A leucine closes the target chain, and it lies at one edge of a site formed by helices and a loop. The target is an Hpt domain-containing protein from Novosphingopyxis, and the binder is an antibody Fv.

Target sequence: MSFLDKGEPALAVPLLDAEQTEQLLQTTGFEAFSGFMAGFVGELENRPAIIAEQWTLGDHAAARASAHYLKGPALTIGAARIAALCESIERGDEDRSQRLIGLLQEAAEETGRAVRALIAL

Starting binder: VH: QVQLVQSGAEVRKPGASTKVSCKASGYTFTDYNMHWVRQAPGQGLEWMGIINPDNGVKTYAQKLQGRVTMTRDTSTSTVYMELSSLRSEDTAVYYCARSLGSSLIAKFSMGYWGQGTLVTVSS VL: QSVLTQPSSVSGTPGQRVTISCSGSSSNSGSNFFNWYQQLPGTAPKLLIYGNNKRPSGVPDRFSGSKSGTSASLAISGLQSEDEADYYCAAFIVALLATVFGGGTKLTVL

The two are predicted to dock like this:
């Protein structure tokens, strides 16, 4: 177990909420669903790094706003862990935020890989 | 009606390979994923992997990475599972199983099963 | 080692309700949903419950499934002698892109 797993509630949340993800698929159809998922993967390639840079430069308000911006699409597609981490960054105290942003970057990599594989399967 | 008919029982020596086939009928072959699951004598079920027969994309159980290969032939509606570097603990009944559907939950729900293929690894 | 823990055996008498537990751990928090498979002696497994609580066509409604946190439960009401079988829970683990099975539970009808 990595030391990053200890005591963080968001890590107990699954990467994807299968019921929410399936609801999106059923509502939109496969073609639109695939587009939403591909667009979300694009956000995952960029947004976590933007949040980390904003935090490092001391613009904590921008980092929280960027976390809020990512949380919406994450909830829509069922990316539950990213949504939980984004909410924690948005509302968390400053002494936890560096750790939470690192966890978000890891979750984004894992979620992006999973979504690409799920679309292709 | 969905039917999955597997190749017959095999006996192999340690270090050899085995390739089990699973011929599908009664549905559009490329619309549904195929899983492979094995069961050693007197033991439980072990998931081996999944293949999308439309595009050939596959994911294997980590324990079997490097030894298992799943392929398909769309012209014969057949999926293959090949396991190399066989050991005695690979003795098992090998099942193919079709996904229940194409949704996320149904994709990973094994709704239709082949009859099983006994592979025995002995010296 | 199995990621999902099931009791090795459960028993009941005809007409009873029995439950079979399936316990995941917090370390496999990537579980999205649970399925249940029935395996009658000498036969291939059969999908009994999928997506935590859904029954495929042909499965009687006396079989029901539920999820609580990282754990799942299969309930069989109105127990019948033909329910004597092995029962496996399975979970999809998105972090692994894989399905994992529990160790199985032998149900004996007394």
């Amino acid at each position: 177990m990595s030391f990053l797993d200890k005591g963080e509630p968001a890590l107990a949340v699954p990467l994807l909420d299968a019921e929410q993800t399936e609801q999106l698929l059923q509502t939109t159809g496969f073609e639109a669903f695939s587009g939403f998922m591909a667009g979300f993967v694009g956000e995952l390639e960029n947004r976590p790094a933007i949040i980390a840079e904003q935090w490092t430069l001391g613009d904590h308000a921008a980092a929280r706003a960027s976390a809020h911006y990512l949380k919406g699409p994450a909830l829509t597609i069922g990316a539950a862990r990213i949504a939980a981490l984004c909410e924690s960054i948005e509302r968390g105290d400053e002494d936890r935020s560096q750790r939470l942003i690192g966890l978000l970057q890891e979750a984004a990599e894992e979620t992006g890989r999973a979504v690409r594989a799920l679309i292709a399967l | 009606q969905v039917q999955l008919v597997q190749s017959g029982a095999e006996v192999r020596k340690p270090g050899a390979s085995t390739k089990v086939s699973c011929k599908a009928s009664g549905y559009t072959f490329t619309d549904y994923n195929m899983h492979w699951v094995r069961q050693a004598p007197g033991q439980g079920l072990e998931w081996m992997g999944i293949i999308n027969p439309d595009n050939g994309v596959k994911t294997y159980a980590q324990k079997l990475q490097g030894r298992v290969t799943m392929t398909r032939d769309t012209s014969t509606s057949t999926v293959y599972m090949e396991l190399s570097s066989l050991r005695s603990e690979d003795t098992a009944v090998y099942y193919c199983a079709r996904s229940l559907g194409s949704s996320l939950i149904a994709k990973f729900s094994m709704g239709y099963w082949g009859q099983g293929t006994l592979v025995t690894v002995s010296s | 080692q199995s990621v999902l823990t099931q009791p090795s055996s459960v028993s009941g008498t005809p007409g009873q309700r029995v439950t079979i537990s399936c316990s995941g751990s917090s370390s496999n928090s990537g579980s999205n949903f649970f399925n249940w498979y029935q395996q009658l002696p000498g036969t291939a497994p059969k999908l009994l419950i999928y997506g935590n609580n859904k029954r495929p066509s042909g499965v009687p409604d006396r079989f029901s499934g539920s999820k609580s946190g990282t754990s799942a439960s299969l309930a069989i009401s109105g127990l019948q002698s033909e329910d004597e079988a092995d029962y496996y829970c399975a979970a999809f683990i998105v972090a692994l892109l894989a399905t994992v099975f529990g160790g199985g539970t032998k149900l004996t009808v007394l």

Every structure and every effect on binding here is a computational prediction, with nothing measured. Binder residues are marked HC (heavy chain) or LC (light chain), unmarked residues are the target's, and numbering runs sequentially along each chain.

Initially, CDR-H2 meets A120 and L121, CDR-H3 reaches A18, T21, E22 and L118, and the light chain follows the stretch from L11 to A18. Each round alters the baseline, the best design so far.

Does LC A95I give a stronger binder, a weaker binder or no change? A weaker one is predicted, so it is dropped. In CDR-L3, alanine only grazes L15 and isoleucine rests against it, but LC S29 loses A12. The extra bulk may disturb the neighbouring loop.

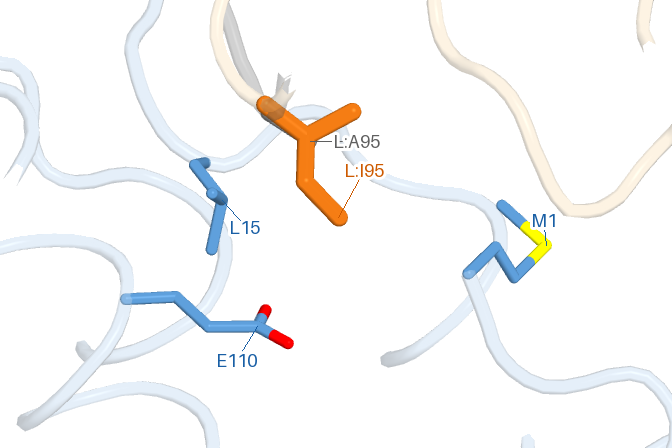
LC A95I near M1, L15 and E110, with the old side chain gray, the new one orange and target residues blue. Each close-up shows one of several predicted models, with close polar atoms joined by dashes; the text goes by what most predictions agree on, which may be fewer bonds.

Is the HC L104I/HC I105S/LC S31G version a better binder than the baseline? Yes, it is predicted to be, and it becomes the baseline. In CDR-H3, HC I104 trades A18 and L118 for E22, which its backbone hydrogen-bonds. HC S105 keeps its backbone bond to E22 and replaces nonpolar contact with a side-chain hydrogen bond.

In CDR-L1, LC G31 bonds backbone to backbone with A18, where serine only brushed P14. LC F33 gains E19 and E22, and LC K54 forms a salt bridge with E22. Polar partners probably suit this carboxylate, though the substitutions share the credit.

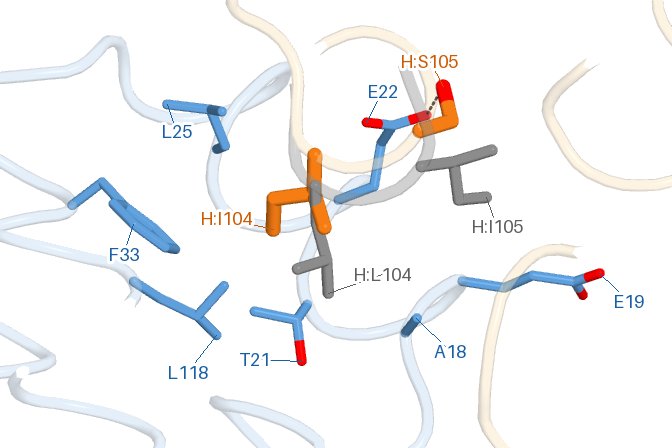
HC L104I/HC I105S beside A18, T21, E22 and L118.

Is the effect of HC I104Y/LC S26G/LC S27V on predicted affinity positive, negative or null? Strongly negative, and the baseline stays. The tyrosine reaches L118 but loses the backbone bond to E22. LC V27 gives up serine's contacts with L11 and A12, while LC position 26 remains unengaged. Either loss could contribute.

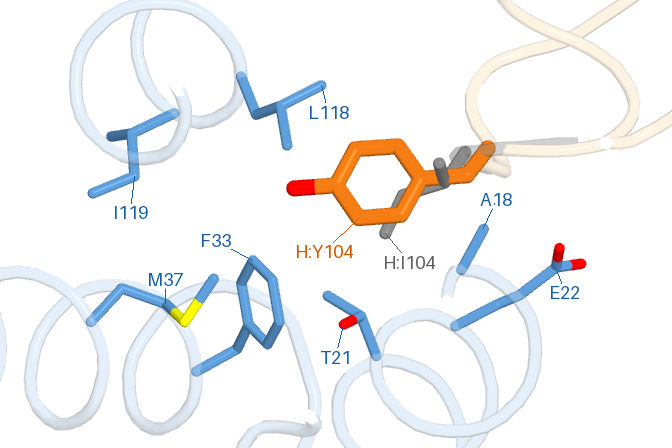
HC I104Y among T21, E22, M37 and L118.

How does HC I104N/LC S26I/LC N28S affect the bound state? It is greatly destabilised in the model, and the set is discarded. The binder shifts, with HC N104 leaving T21 and E22 for F30. The backbone bonds from HC S105 to E22 and from LC G31 to A18 disappear. Neither light-chain position makes much contact before or after.

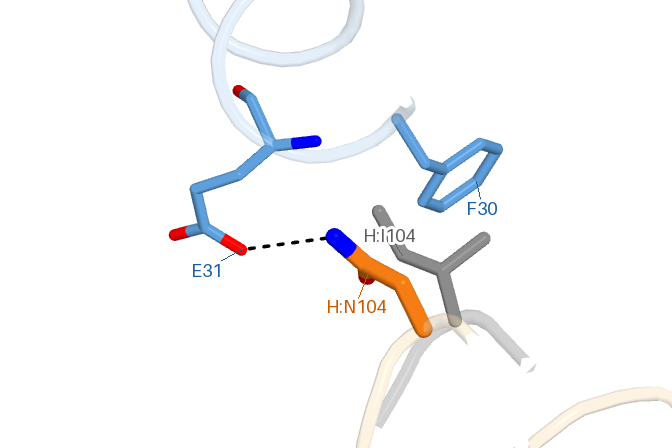
HC I104N near F30 and E31, with the old binder laid onto the new pose.

Does LC F33H strengthen or weaken the complex? It is predicted to weaken it greatly, so phenylalanine stays. That ring spans A18, E19 and E22, whereas histidine keeps only A18, adding a hydrogen bond to its backbone. The binder moves, and HC I104 loses its bond to E22. The larger, less polar ring seems to seat this helix better.

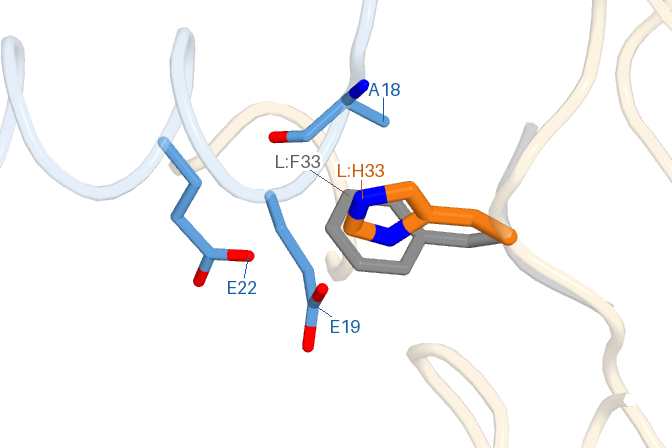
LC F33H beside A18, E19 and E22.

Where does LC V94N belong: stronger binder, weaker binder or no change? Stronger, by prediction, and it is carried forward. In CDR-L3, valine lies against L15 and L16, while asparagine meets L16 and A114. HC I104 also gains L118. No new hydrogen bond appears, so the benefit may come from adjusted packing.

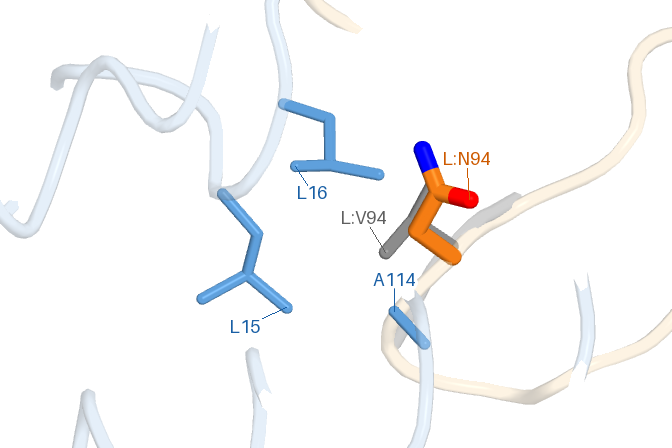
LC V94N with L15, L16 and A114.

Would HC I104A/LC G30P/LC N32I bind better than the baseline? No, it is expected to be far poorer and is set aside. The model cannot place this binder reliably, so its contacts are unknown. Alanine removes most of a side chain that met T21, E22 and L118, and proline may distort CDR-L1, but neither is tested alone.

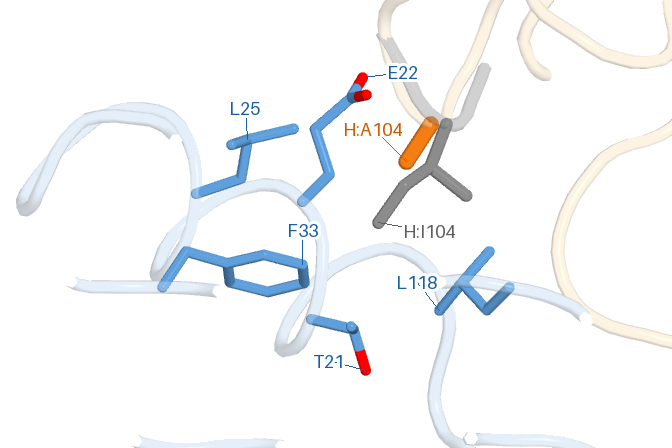
HC I104A laid onto the earlier design's pose, near T21, E22 and L118.

Does LC G31D/LC N32T/LC F33Y have a positive, negative or null effect on affinity? The computed effect is strongly negative, leaving the baseline in place. No dependable binding arrangement emerges. The set replaces both the glycine bonded to A18 and the ring covering A18, E19 and E22. Aspartate might also be unwelcome near acidic D17 and E19.

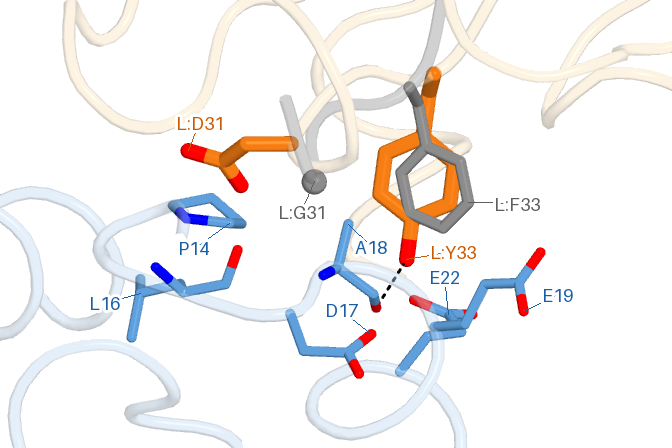
LC G31D/LC F33Y near D17, A18, E19 and E22.

What does HC N33Q/HC I104L/HC S105L do to the bound state? It is predicted to destabilise it severely and is rejected. In CDR-H1, HC Q33 gains a hydrogen bond to the L121 backbone, and HC L104 keeps its backbone bond to E22. However, HC L105 loses serine's bonds to E22, and LC F33 loses E19 and E22. Those losses appear to outweigh the gains.

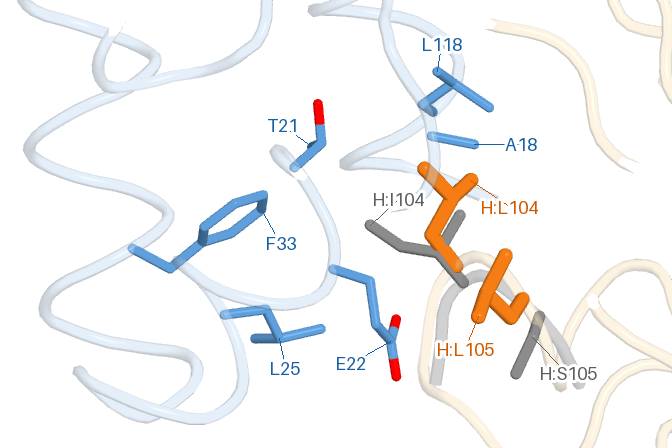
HC I104L/HC S105L beside A18, T21, E22 and L118.

Does HC S105L alone strengthen or weaken the complex? It weakens the modelled complex, so serine remains. Leucine rests on A18 and E22 and keeps the backbone bond, but has no hydroxyl to offer the carboxylate. LC F33 again loses E19 and E22, and LC N52 loses its bond to E19. This single substitution supports a small polar residue here.

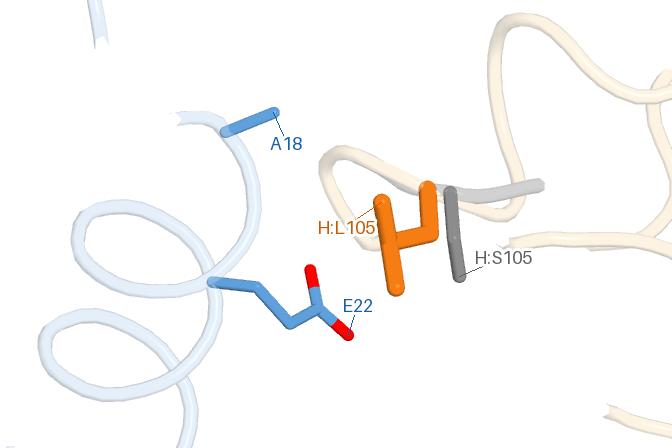
HC S105L next to A18 and E22.

Is the LC G30T binder stronger, weaker or unchanged? Much weaker in the prediction, so glycine is kept. Glycine only skims P14, and threonine makes no lasting contact, while CDR-L3 contacts rearrange. These changes do not explain so large a drop. The loop may need glycine's backbone freedom.

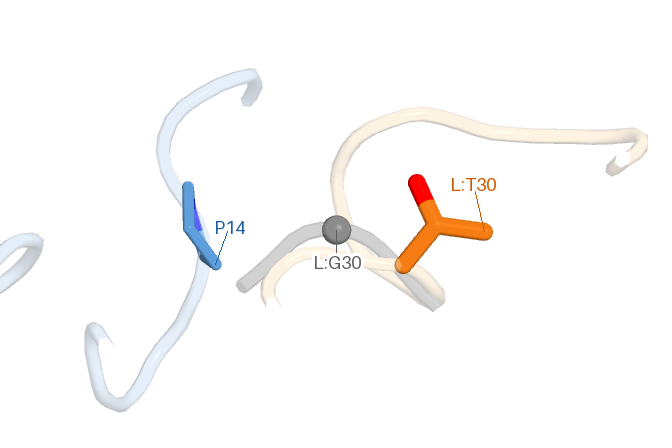
LC G30T near P14.

Does HC D54K/LC F34V/LC F92W make a better binder than the baseline? Yes, it is predicted to, and all three are carried forward. In CDR-L3, tryptophan reaches L121, which phenylalanine did not, while the other two positions stay off the target. LC S26 and LC S27 gain hydrogen bonds to A12, the latter also to R81, although HC F108 loses L121 and LC L97 loses A114. A broad ring plausibly suits the terminal leucine, but its contribution is not isolated.

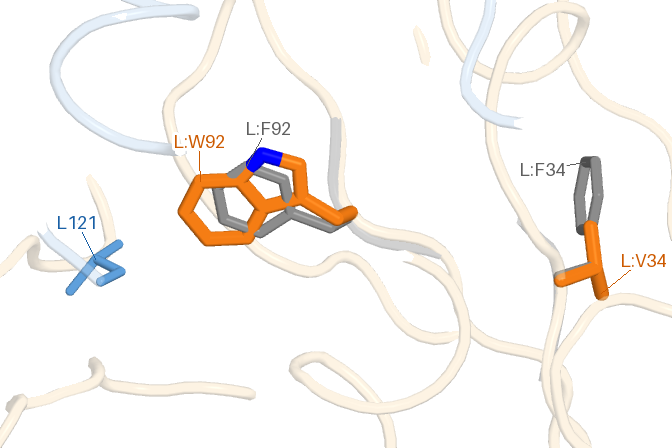
LC F34V/LC F92W with L121.

Is HC N52D/HC F108E/LC N28I positive, negative or null for affinity? Strongly negative, as computed, and it is not kept. The binder adopts a different pose: HC D52 leaves A120 and L121 for S2 and F3, and HC E108 leaves L118 for a salt bridge with R99. LC position 28 stays unengaged. Added negative charge probably suits the nonpolar end of the target poorly.

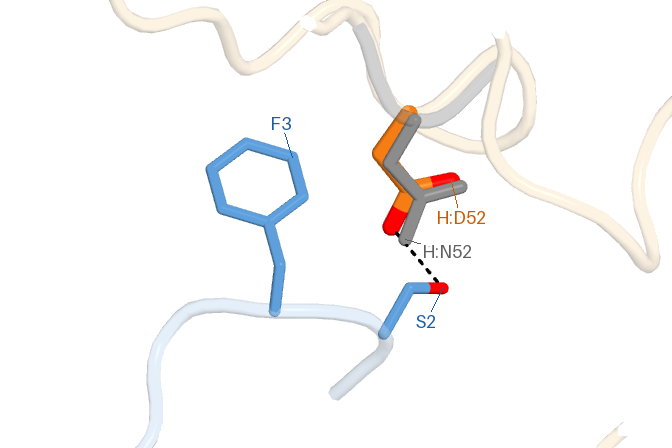
HC N52D near S2 and F3, with the old binder laid onto the new pose.

How does the bound state respond to HC S103Y/LC G31P/LC N32R? It is predicted to be greatly destabilised, so the baseline holds. Tyrosine settles against L25 and Q26, and arginine against P14 and A18, where earlier contacts were faint. However, the bond from LC position 31 to A18 vanishes, as do the CDR-L1 bonds to A12. Proline, rigid and lacking a backbone NH, is a plausible cause.

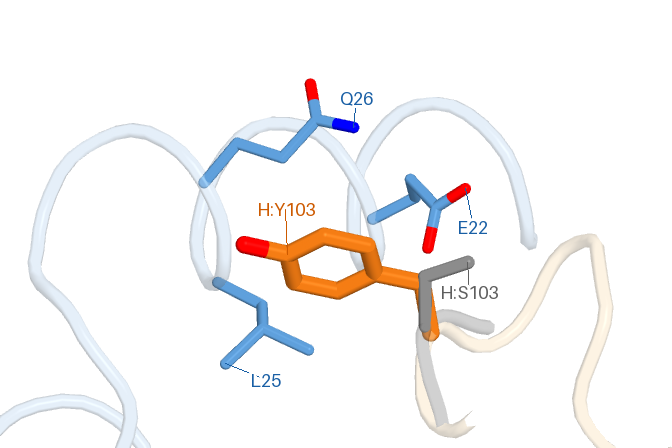
HC S103Y beside E22, L25 and Q26.

Does LC S27Y strengthen or weaken the complex? Neither, to any clear degree in the prediction, and serine stays. Tyrosine leans on R81 but gives up the backbone bonds to A12 and R81. The new packing may roughly offset them.

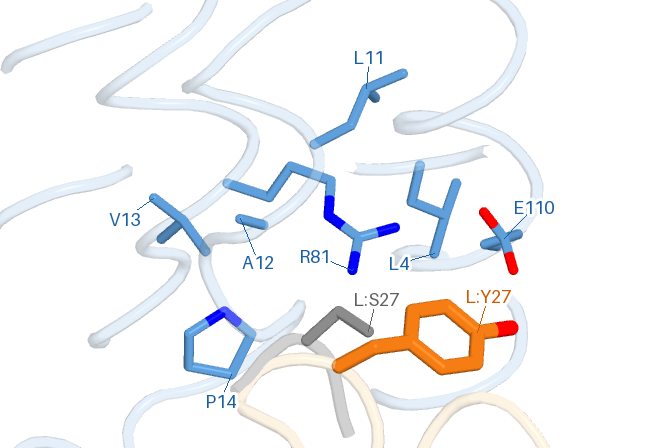
LC S27Y among L11, A12, P14 and R81.

The best design combines HC L104I/HC I105S/LC S31G, LC V94N and HC D54K/LC F34V/LC F92W. It is predicted to bind far better than the start, with a confidently modelled interface.

Final binder: VH: QVQLVQSGAEVRKPGASTKVSCKASGYTFTDYNMHWVRQAPGQGLEWMGIINPKNGVKTYAQKLQGRVTMTRDTSTSTVYMELSSLRSEDTAVYYCARSLGSSISAKFSMGYWGQGTLVTVSS VL: QSVLTQPSSVSGTPGQRVTISCSGSSSNSGGNFVNWYQQLPGTAPKLLIYGNNKRPSGVPDRFSGSKSGTSASLAISGLQSEDEADYYCAAWINALLATVFGGGTKLTVL

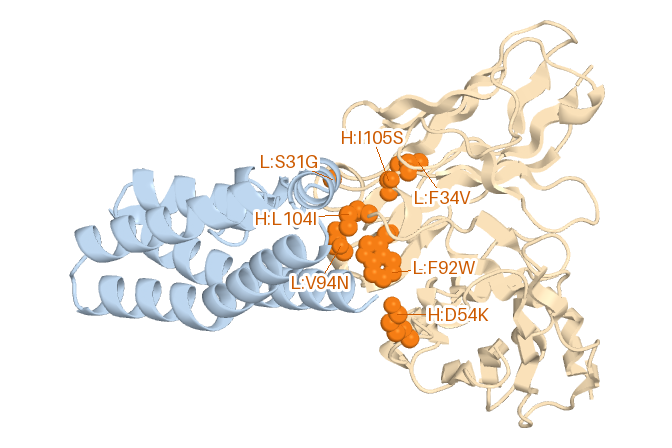
The final complex, with the target pale blue, the binder pale orange and side chains that differ from the start as orange spheres.

The predictions favor surrounding E22 with polar partners: the HC I104 backbone, a small hydroxyl side chain at HC S105 and a positive charge at LC K54. Beside them, they favor an aliphatic side chain at HC I104 against T21, L25 and L118, and phenylalanine at LC F33. At the target's end, the preferred design sets the rings of HC F108 and LC W92 against L118 and L121, while HC N52, HC N55 and HC K107 hydrogen-bond the backbone. Asparagine is preferred to valine at LC position 94, and glycine fares best at LC positions 30 and 31.

The predictions disfavor HC L105, LC H33, LC T30 and LC I95, each tested alone. With less certainty, since they come only in combinations, they also argue against proline in CDR-L1 and acidic side chains facing the terminal leucines.